# Tuning a nanobody against an SRPBCC domain

The target is a ligand-binding SRPBCC domain-containing protein from Salipaludibacillus, possibly one domain of a longer chain. The binder is a nanobody. Every structure and binding outcome here is a computer prediction, not a measurement.

Target sequence: MFNLTFYYETIIDESLTEVWRFFQSTENLAQMTRLPKIAVLGDSNVYEGAKVHLRLNFLLLNFYWKGTISETVDGVYFIDEGEKLPWPIRSWQHVHTFKALSHNQTQMIDRISVSSFLPSRIMTIGLTMMFSNREKYLHHYFN

Starting nanobody: DVQLVESGGGLVQPGGSLRLSCAASESDKDYFRSAWYRQGPGEQRELVAVIILDDIIYYADSVKGRFTISRDNAKNMVYLLMSNLRPEDTAVYYCNRGPGGPWGQGTQVTVSS

Computed backbone of the complex, before any changes:
């Protein structure tokens, strides 16, 4: 069993209001991920108490992810926490933070606390690739 | 496992001040998010203040301008300085790192004339 705290910073050339609005839908978050393919099953709105139910597709395999948006502070941050997670992941907490650097630039810092059977180096590589791809998507989307 | 202990509560007159402290165990190495919540008589627990990475700070509207959250990472301490206290601030105050807990016993603040 391995524990990891992971941070990723993304700077987006867009206002806090627009970036925040984009992140209030888990459908938008799912579209940023190429592998696994993510389908949102049910309510895609982000609000305190919302249930997040995802299907993760790795080619021929489907995995299911259930979590909850445990807290939302409008325009500042929201937290999602894992409830039922696919092997090898045992626990998951993801804090999404947003800060205006200027009227047209937003800083995002993501903090993930994860426990899994994957060694922390392997998990770090996977998360880095996921967030790097997400960052490229966001730069294109908000261009 | 994170161990958080709140202290500094008490009885105070309206307009008074108190400083609450939240001590974290040495095993708590994650200083990303610290928060204060409160729960008044017959009420739901509510978020009062949050500090993230020492530079992202949120206050509930009911306490904005009167309360100040801060922390000292060297001492593993988080503080809530409460000024110009009102009877409505009467509650048990809790600190934590995440909204799912764990929750300690809290510290009672009573503001009465």
């Amino acid at each position: 069993m391995f524990n990891l705290t992971f941070y990723y910073e993304t700077i987006i050339d867009e206002s806090l209001t627009e970036v925040w609005r984009f992140f209030q839908s888990t459908e938008n978050l799912a579209q940023m991920t190429r592998l696994p393919k993510i389908a949102v099953l049910g309510d895609s709105n982000v609000y305190e108490g919302a249930k997040v139910h995802l299907r993760l597709n790795f080619l021929l395999l489907n995995f299911y992810w259930k979590g909850t948006i445990s807290e939302t502070v409008d325009g500042v941050y929201f937290i999602d926490e894992g409830e039922k997670l696919p092997w090898p992941i045992r626990s998951w907490q993801h804090v999404h933070t947003f800060k205006a650097l200027s009227h047209n630039q937003t800083q995002m810092i993501d903090r993930i606390s994860v426990s899994s059977f994957l060694p922390s180096r392997i998990m770090t590589i996977g998360l880095t690739m996921m967030f790097s791809n997400r960052e490229k998507y966001l730069h294109h989307y908000f261009n | 496992d994170v161990q958080l202990v709140e202290s500094g509560g008490g009885l105070v007159q309206p307009g008074g001040s108190l400083r609450l402290s939240c001590a974290a165990s040495e095993s708590d190495k994650d200083y990303f998010r610290s928060a204060w919540y409160r729960q008044g008589p017959g009420e739901q627990r509510e978020l009062v203040a949050v500090i993230i990475l020492d530079d992202i700070i949120y206050y509930a509207d009911s306490v904005k301008g009167r309360f100040t959250i801060s922390r000292d990472n060297a001492k593993n301490m988080v503080y809530l300085l409460m000024s110009n206290l009102r009877p409505e601030d009467t509650a048990v105050y809790y600190c934590n790192r995440g909204p799912g807990g764990p929750w300690g016993q809290g510290t009672q603040v009573t503001v009465s004339s």

The site lies across the target's beta strands, where Tyr77, Ile79 and Val95 offer nonpolar surface among charged residues such as Glu71, Lys99 and Arg111. Numbering runs sequentially along each chain, without an antibody scheme. Each mutant is made from the working design, the best so far, and compared with it.

## 1. D30E, R33D and G100S

In the nanobody's CDR1, Asp30 forms a salt bridge with target Arg111, while Arg33 pairs with target Glu71 and hydrogen-bonds to Tyr77. Gly100, in CDR3, grazes target Glu81.

This mutant is predicted to bind far more weakly, with no reliable docked structure. An acid facing Glu71 is a plausible culprit, though the three mutations are not separated here.

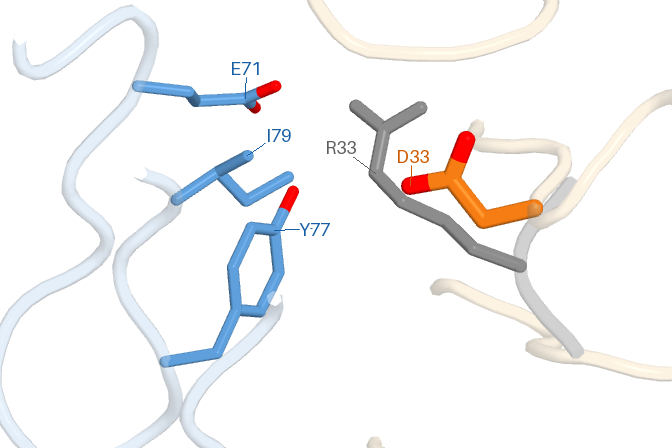
R33D near target Glu71, Tyr77 and Ile79, with the old side chain gray, the new one orange and target residues blue. Only one of the repeated predictions is pictured each time, with dashes for its possible hydrogen bonds; only those that persist from model to model count as bonds in the text.

## 2. G98N

The nanobody's Gly98, in CDR3, has no lasting contact with the target.

G98N improves predicted binding and joins the working design. The new amide hydrogen-bonds to target Gln93, probably paying off by engaging a polar partner that glycine cannot reach.

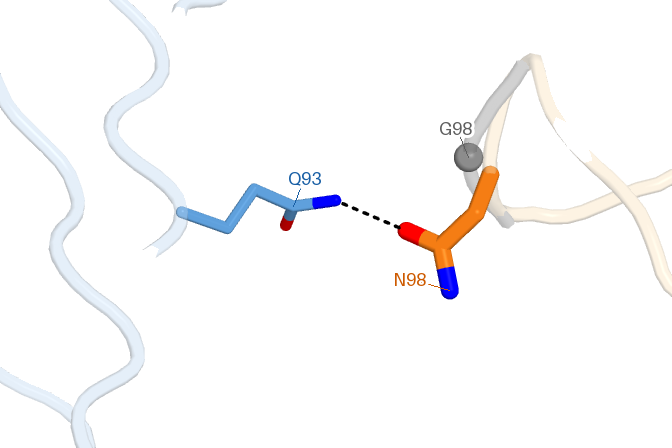
G98N beside target Gln93.

## 3. D30Y, F32W and R33K

Nanobody Asp30 and Arg33 pair with target Arg111 and Glu71. Between them, Phe32 rests against target Tyr7, Val95, Thr97 and Arg111.

These mutations sharply impair predicted binding, and no convincing complex emerges. Two bulkier residues may crowd CDR1, and lysine cannot copy arginine's hydrogen bonding, but the blame cannot be apportioned.

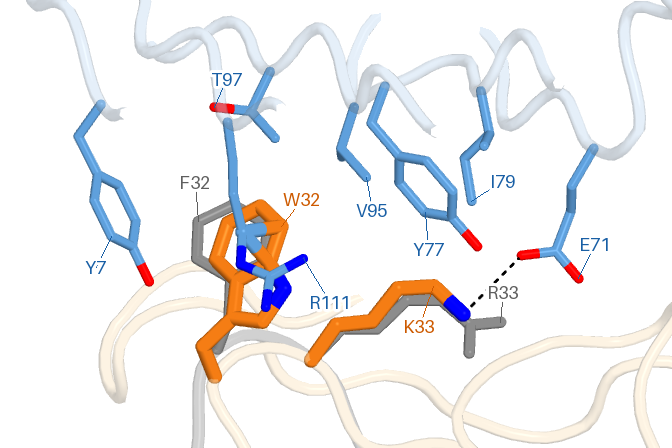
F32W and R33K among target Tyr7, Glu71, Tyr77, Val95 and Arg111.

## 4. D55T

Asp55, in the nanobody's CDR2, forms a salt bridge with target Lys99.

The mutant seems to bind about as strongly in the model and is not kept. Threonine only brushes Lys99, suggesting that this salt bridge contributes little.

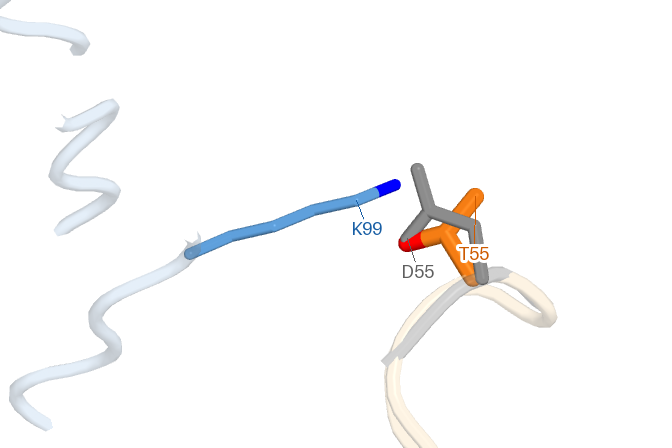
D55T beside target Lys99.

## 5. I56R

The nanobody's Ile56, also in CDR2, leans against target Lys99.

I56R makes for better computed binding and is carried forward. Arginine keeps that contact and adds a hydrogen bond to the backbone of target Phe98, a likely source of the gain.

The interface shifts too. Nanobody Asp30 gains a backbone hydrogen bond with target Arg111, and Leu47 meets Glu71. Nanobody Phe32 trades target Tyr7 and Arg111 for Tyr77, while Arg33 loses its hydrogen bond to that ring.

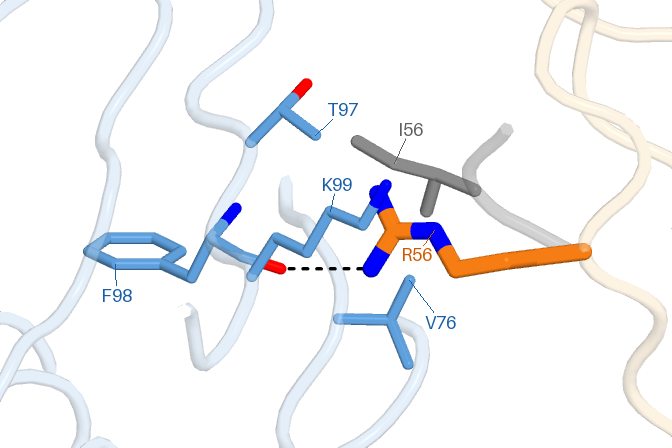
I56R with target Val76, Thr97, Phe98 and Lys99.

## 6. V50I

Nanobody Val50, in CDR2, sits against target Tyr77.

V50I lowers predicted affinity and is dropped. Isoleucine still touches the ring, but nanobody Leu47 loses target Glu71 and Tyr58 loses Val76. The extra carbon may nudge the surfaces apart.

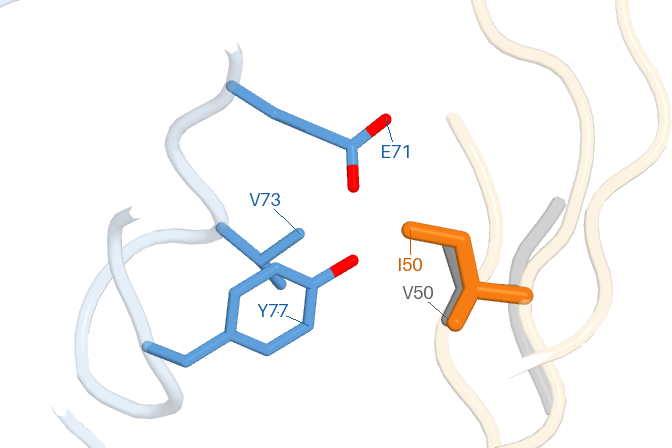
V50I with target Glu71, Val73 and Tyr77.

## 7. Y58I

The nanobody's Tyr58, in CDR2, covers target Val73 and Val76.

Binding is expected to stay about the same, so tyrosine remains. Isoleucine touches both valines, which suggests that this patch needs nonpolar cover but not necessarily a ring.

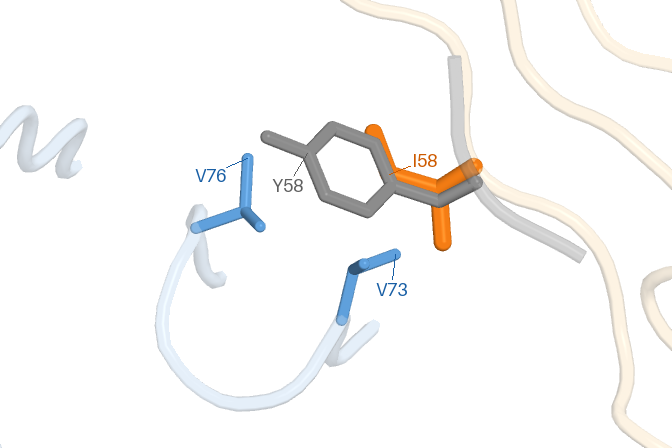
Y58I beside target Val73 and Val76.

## 8. P99S

Pro99, in the nanobody's CDR3, nestles against target Ser70, Glu71 and Ile79.

P99S weakens modelled binding and is set aside. Serine makes side-chain and backbone hydrogen bonds with Glu71 but gives up Ser70 and Ile79. Proline's nonpolar fit and stiffness are apparently worth more.

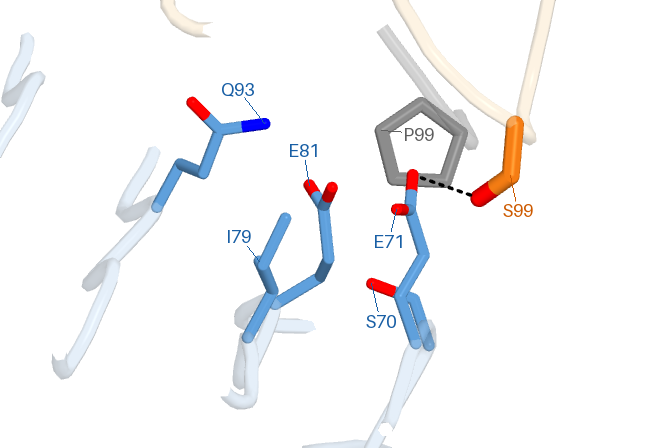
P99S near target Ser70, Glu71 and Ile79.

## 9. Y31D, R33L and N98D

Nanobody Tyr31 skims target Arg111, Arg33 pairs with Glu71, and Asn98 hydrogen-bonds to Gln93.

Together, these mutations reduce predicted binding and are not kept. Asp31 makes no lasting contact, Leu33 lies against target Tyr77, and Asp98 only grazes Gln93 and Arg111. Losing both the salt bridge and the hydrogen bond could explain the decline, although neighboring CDR1 contacts also rearrange.

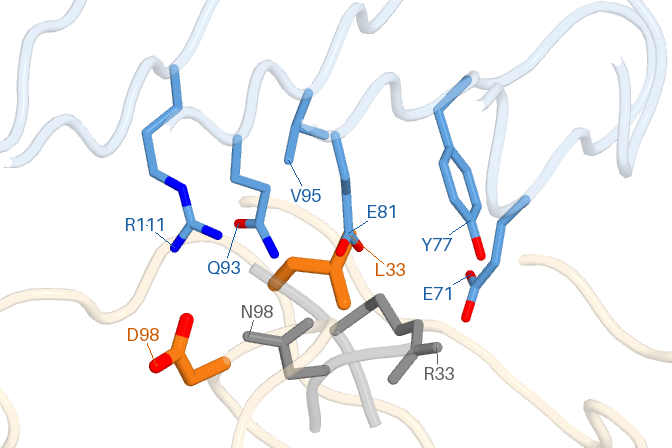
R33L and N98D with target Glu71, Tyr77, Gln93 and Arg111.

## 10. R56P

The nanobody's Arg56 bonds to the backbone of target Phe98 and lies along Lys99.

The mutant is computed to bind far more weakly, without a trustworthy placement on the target. Isoleucine docked without that hydrogen bond, so proline probably does further harm, perhaps by distorting the CDR2 backbone.

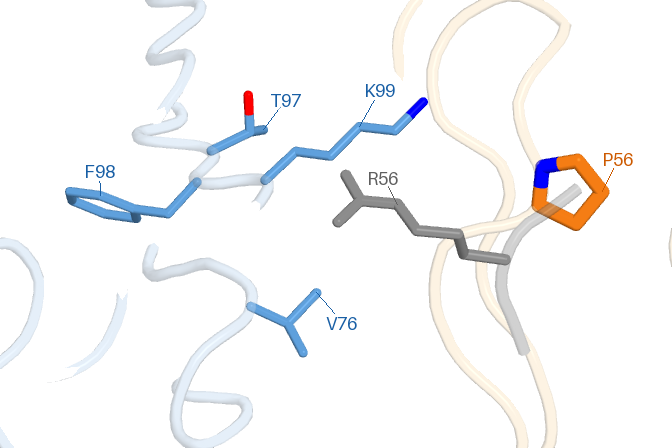
R56P with target Val76, Thr97, Phe98 and Lys99.

## 11. I52L, I57K and G100R

In the nanobody, Ile52 touches target Tyr77, Ile57 has no persistent partner, and Gly100 just reaches target Glu81.

The trio strengthens predicted binding, and all three enter the working design. Leu52 stays on Tyr77, and Lys57 remains unengaged. Arg100 lies against target Glu81 and Gln93, forming a salt bridge with the glutamate. Elsewhere, nanobody Arg33 regains its hold on target Tyr77, Asp54 pairs with Lys99, and Pro99 leaves Ser70. Arg100's charge pairing is an appealing explanation, but G100R is not tested alone.

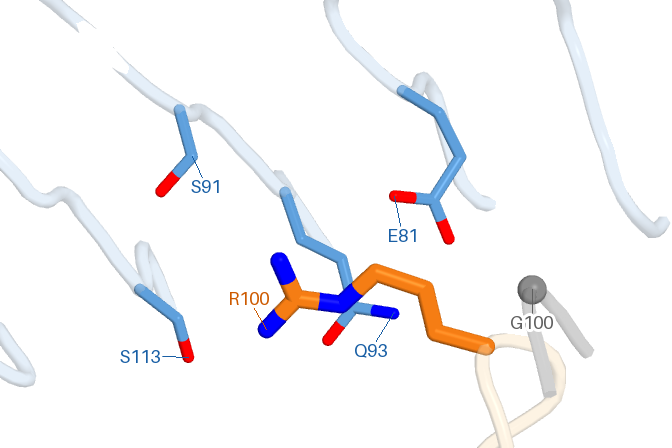
G100R with target Glu81, Ser91, Gln93 and Ser113.

## 12. R33Y

Nanobody Arg33 now pairs with target Glu71 while both touching and hydrogen-bonding to Tyr77.

R33Y impairs computed binding and is dropped. Tyrosine hydrogen-bonds to Glu71 and contacts target Tyr77 and Ile79, while nanobody Phe32 loses Ile79. A neutral hydrogen bond seems a poor substitute for the salt bridge.

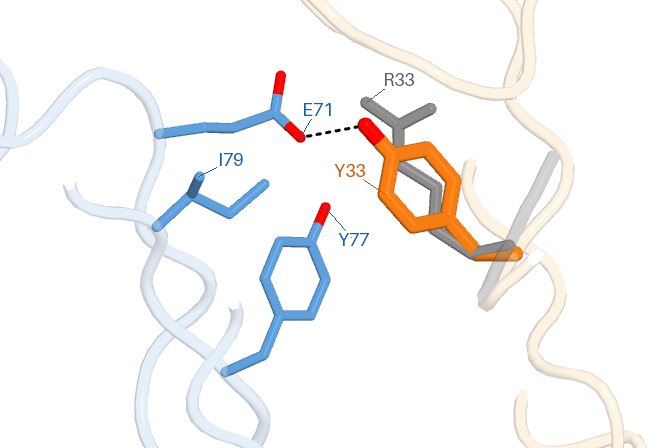
R33Y with target Glu71, Tyr77 and Ile79.

## 13. D30E

By now, nanobody Asp30 hydrogen-bonds to target Thr5 and Tyr7, and holds Arg111 through a salt bridge and a backbone hydrogen bond.

Predicted affinity is about the same, so aspartate stays. Glutamate retains only the backbone bond, implying that the side-chain contacts add little.

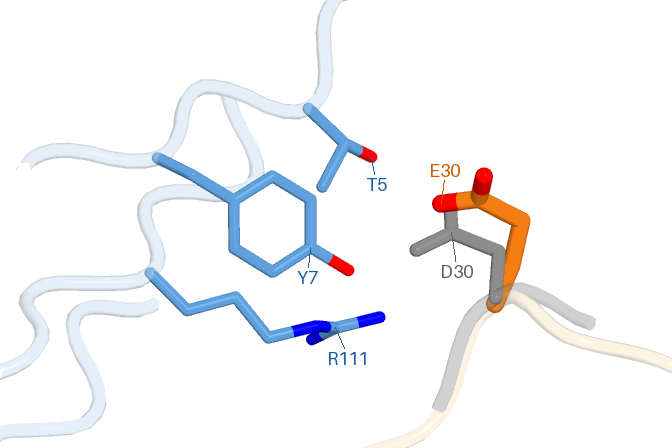
D30E with target Thr5, Tyr7 and Arg111.

## 14. R33I

The nanobody's Arg33 links target Glu71 and Tyr77.

R33I makes for poorer modelled binding and is not adopted. Isoleucine touches target Tyr77 and Val95 but leaves Glu71 without its positive partner, the likely cost. Nanobody Phe32 also slides from target Tyr77 and Ile79 toward Tyr7, Thr97 and Ile109.

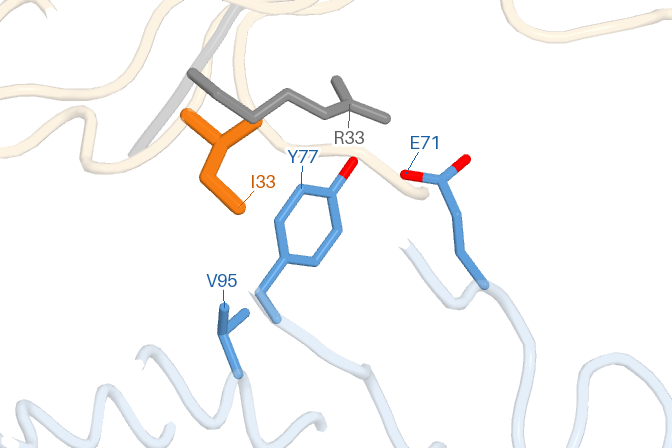
R33I with target Glu71, Tyr77 and Val95.

## 15. Y31F, R33Y and S34M

Nanobody Tyr31 brushes target Arg111, Arg33 holds Glu71 and Tyr77, and Ser34 has no regular target contact.

The combination greatly reduces predicted binding and is discarded. Tyr33 makes the same contacts as in mutant 12, Phe32 slides as in mutant 14, and neither Phe31 nor Met34 engages the target. The drop exceeds that of R33Y alone, so Y31F, S34M or both probably add harm, though their own contacts do not show how.

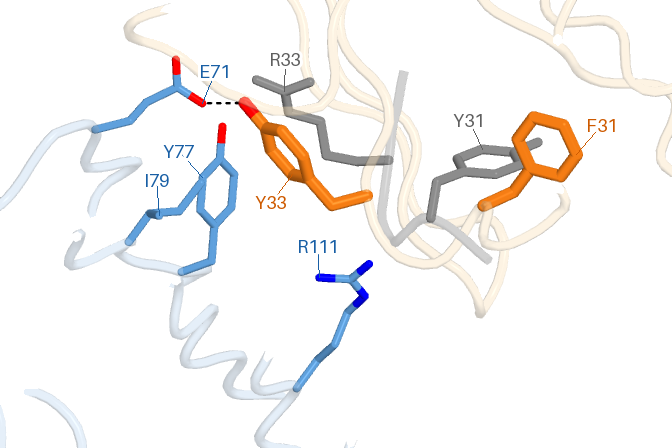
R33Y and Y31F with target Glu71, Tyr77, Ile79 and Arg111.

## 16. Y31K, R56K and R100Q

Nanobody Tyr31 lightly touches target Arg111, Arg56 contacts Phe98 and Lys99, and Arg100 contacts Glu81 and Gln93.

This mutant is expected to bind far more weakly, and its docking is too uncertain to read. Lys31 might repel Arg111, Lys56 might miss the backbone bond, and Gln100 cannot form a salt bridge. Any or all could matter.

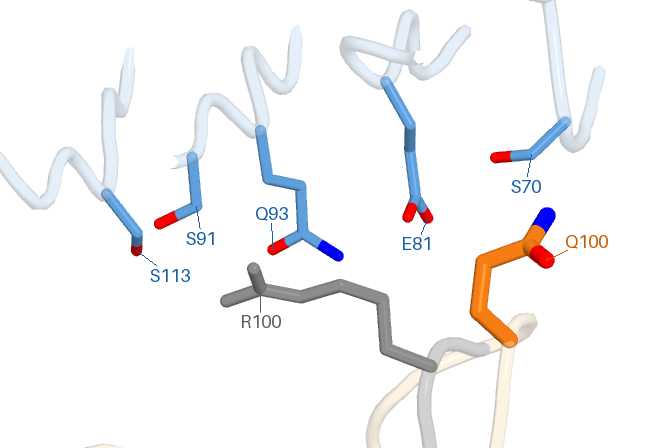
R100Q near target Glu81, Ser91 and Gln93.

## 17. L52V

The nanobody's Leu52 rests on target Tyr77.

L52V makes no clear difference to predicted binding, and leucine is retained. Valine still reaches the ring, so this spot appears tolerant of aliphatic side chains of different sizes.

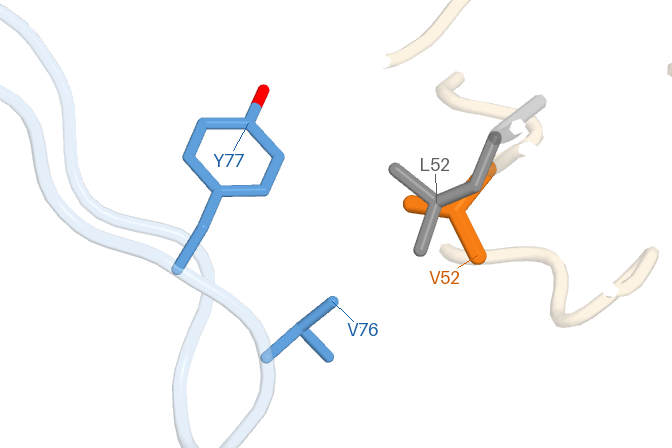
L52V beside target Val76 and Tyr77.

## 18. R33D

Here nanobody Arg33, the partner of target Glu71 and Tyr77, is the only residue changed.

R33D severely impairs predicted binding, leaving no dependable complex. Aspartate presumably turns attraction to Glu71 into repulsion, which would fit a larger loss than with tyrosine or isoleucine and could account for mutant 1.

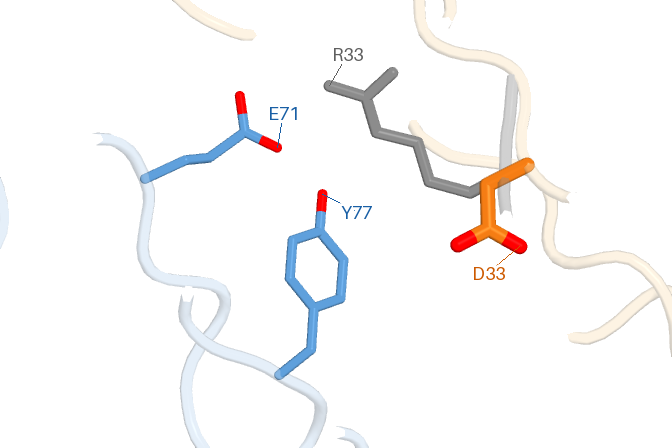
R33D laid onto the earlier design's pose, with target Glu71 and Tyr77.

## What this target wants

The best design is mutant 11, which carries I52L, I56R, I57K, G98N and G100R. It is predicted to bind far better than the starting nanobody, with a confidently modelled interface.

Final nanobody: DVQLVESGGGLVQPGGSLRLSCAASESDKDYFRSAWYRQGPGEQRELVAVILLDDRKYYADSVKGRFTISRDNAKNMVYLLMSNLRPEDTAVYYCNRNPRGPWGQGTQVTVSS

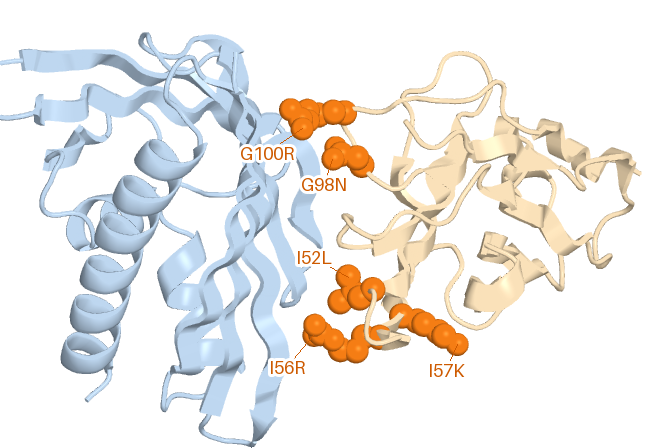
The final complex, with the target pale blue, the nanobody pale orange and side chains that differ from the start as orange spheres.

The predictions favor arginine at nanobody position 33, where it serves both target Glu71 and Tyr77. Around it they favor nonpolar cover: Val50 and an aliphatic residue at 52 on target Tyr77, Pro99 on Ile79, and tyrosine or isoleucine at 58 on Val73 and Val76. Nanobody Phe32 also covers the central patch, and framework Tyr37 and Leu47 meet target Glu71, though none is tested alone.

Further out, the predictions favor polar side chains that reach a partner: nanobody Arg56 for the backbone of target Phe98, Asn98 for Gln93 and, less certainly, Arg100 for Glu81. The salt bridges from nanobody positions 30 and 55 look dispensable.

They disfavor replacing the nanobody's Arg33, especially with an acid, along with proline at 56, extra bulk at 50 and trading Pro99's snug fit for hydrogen bonds.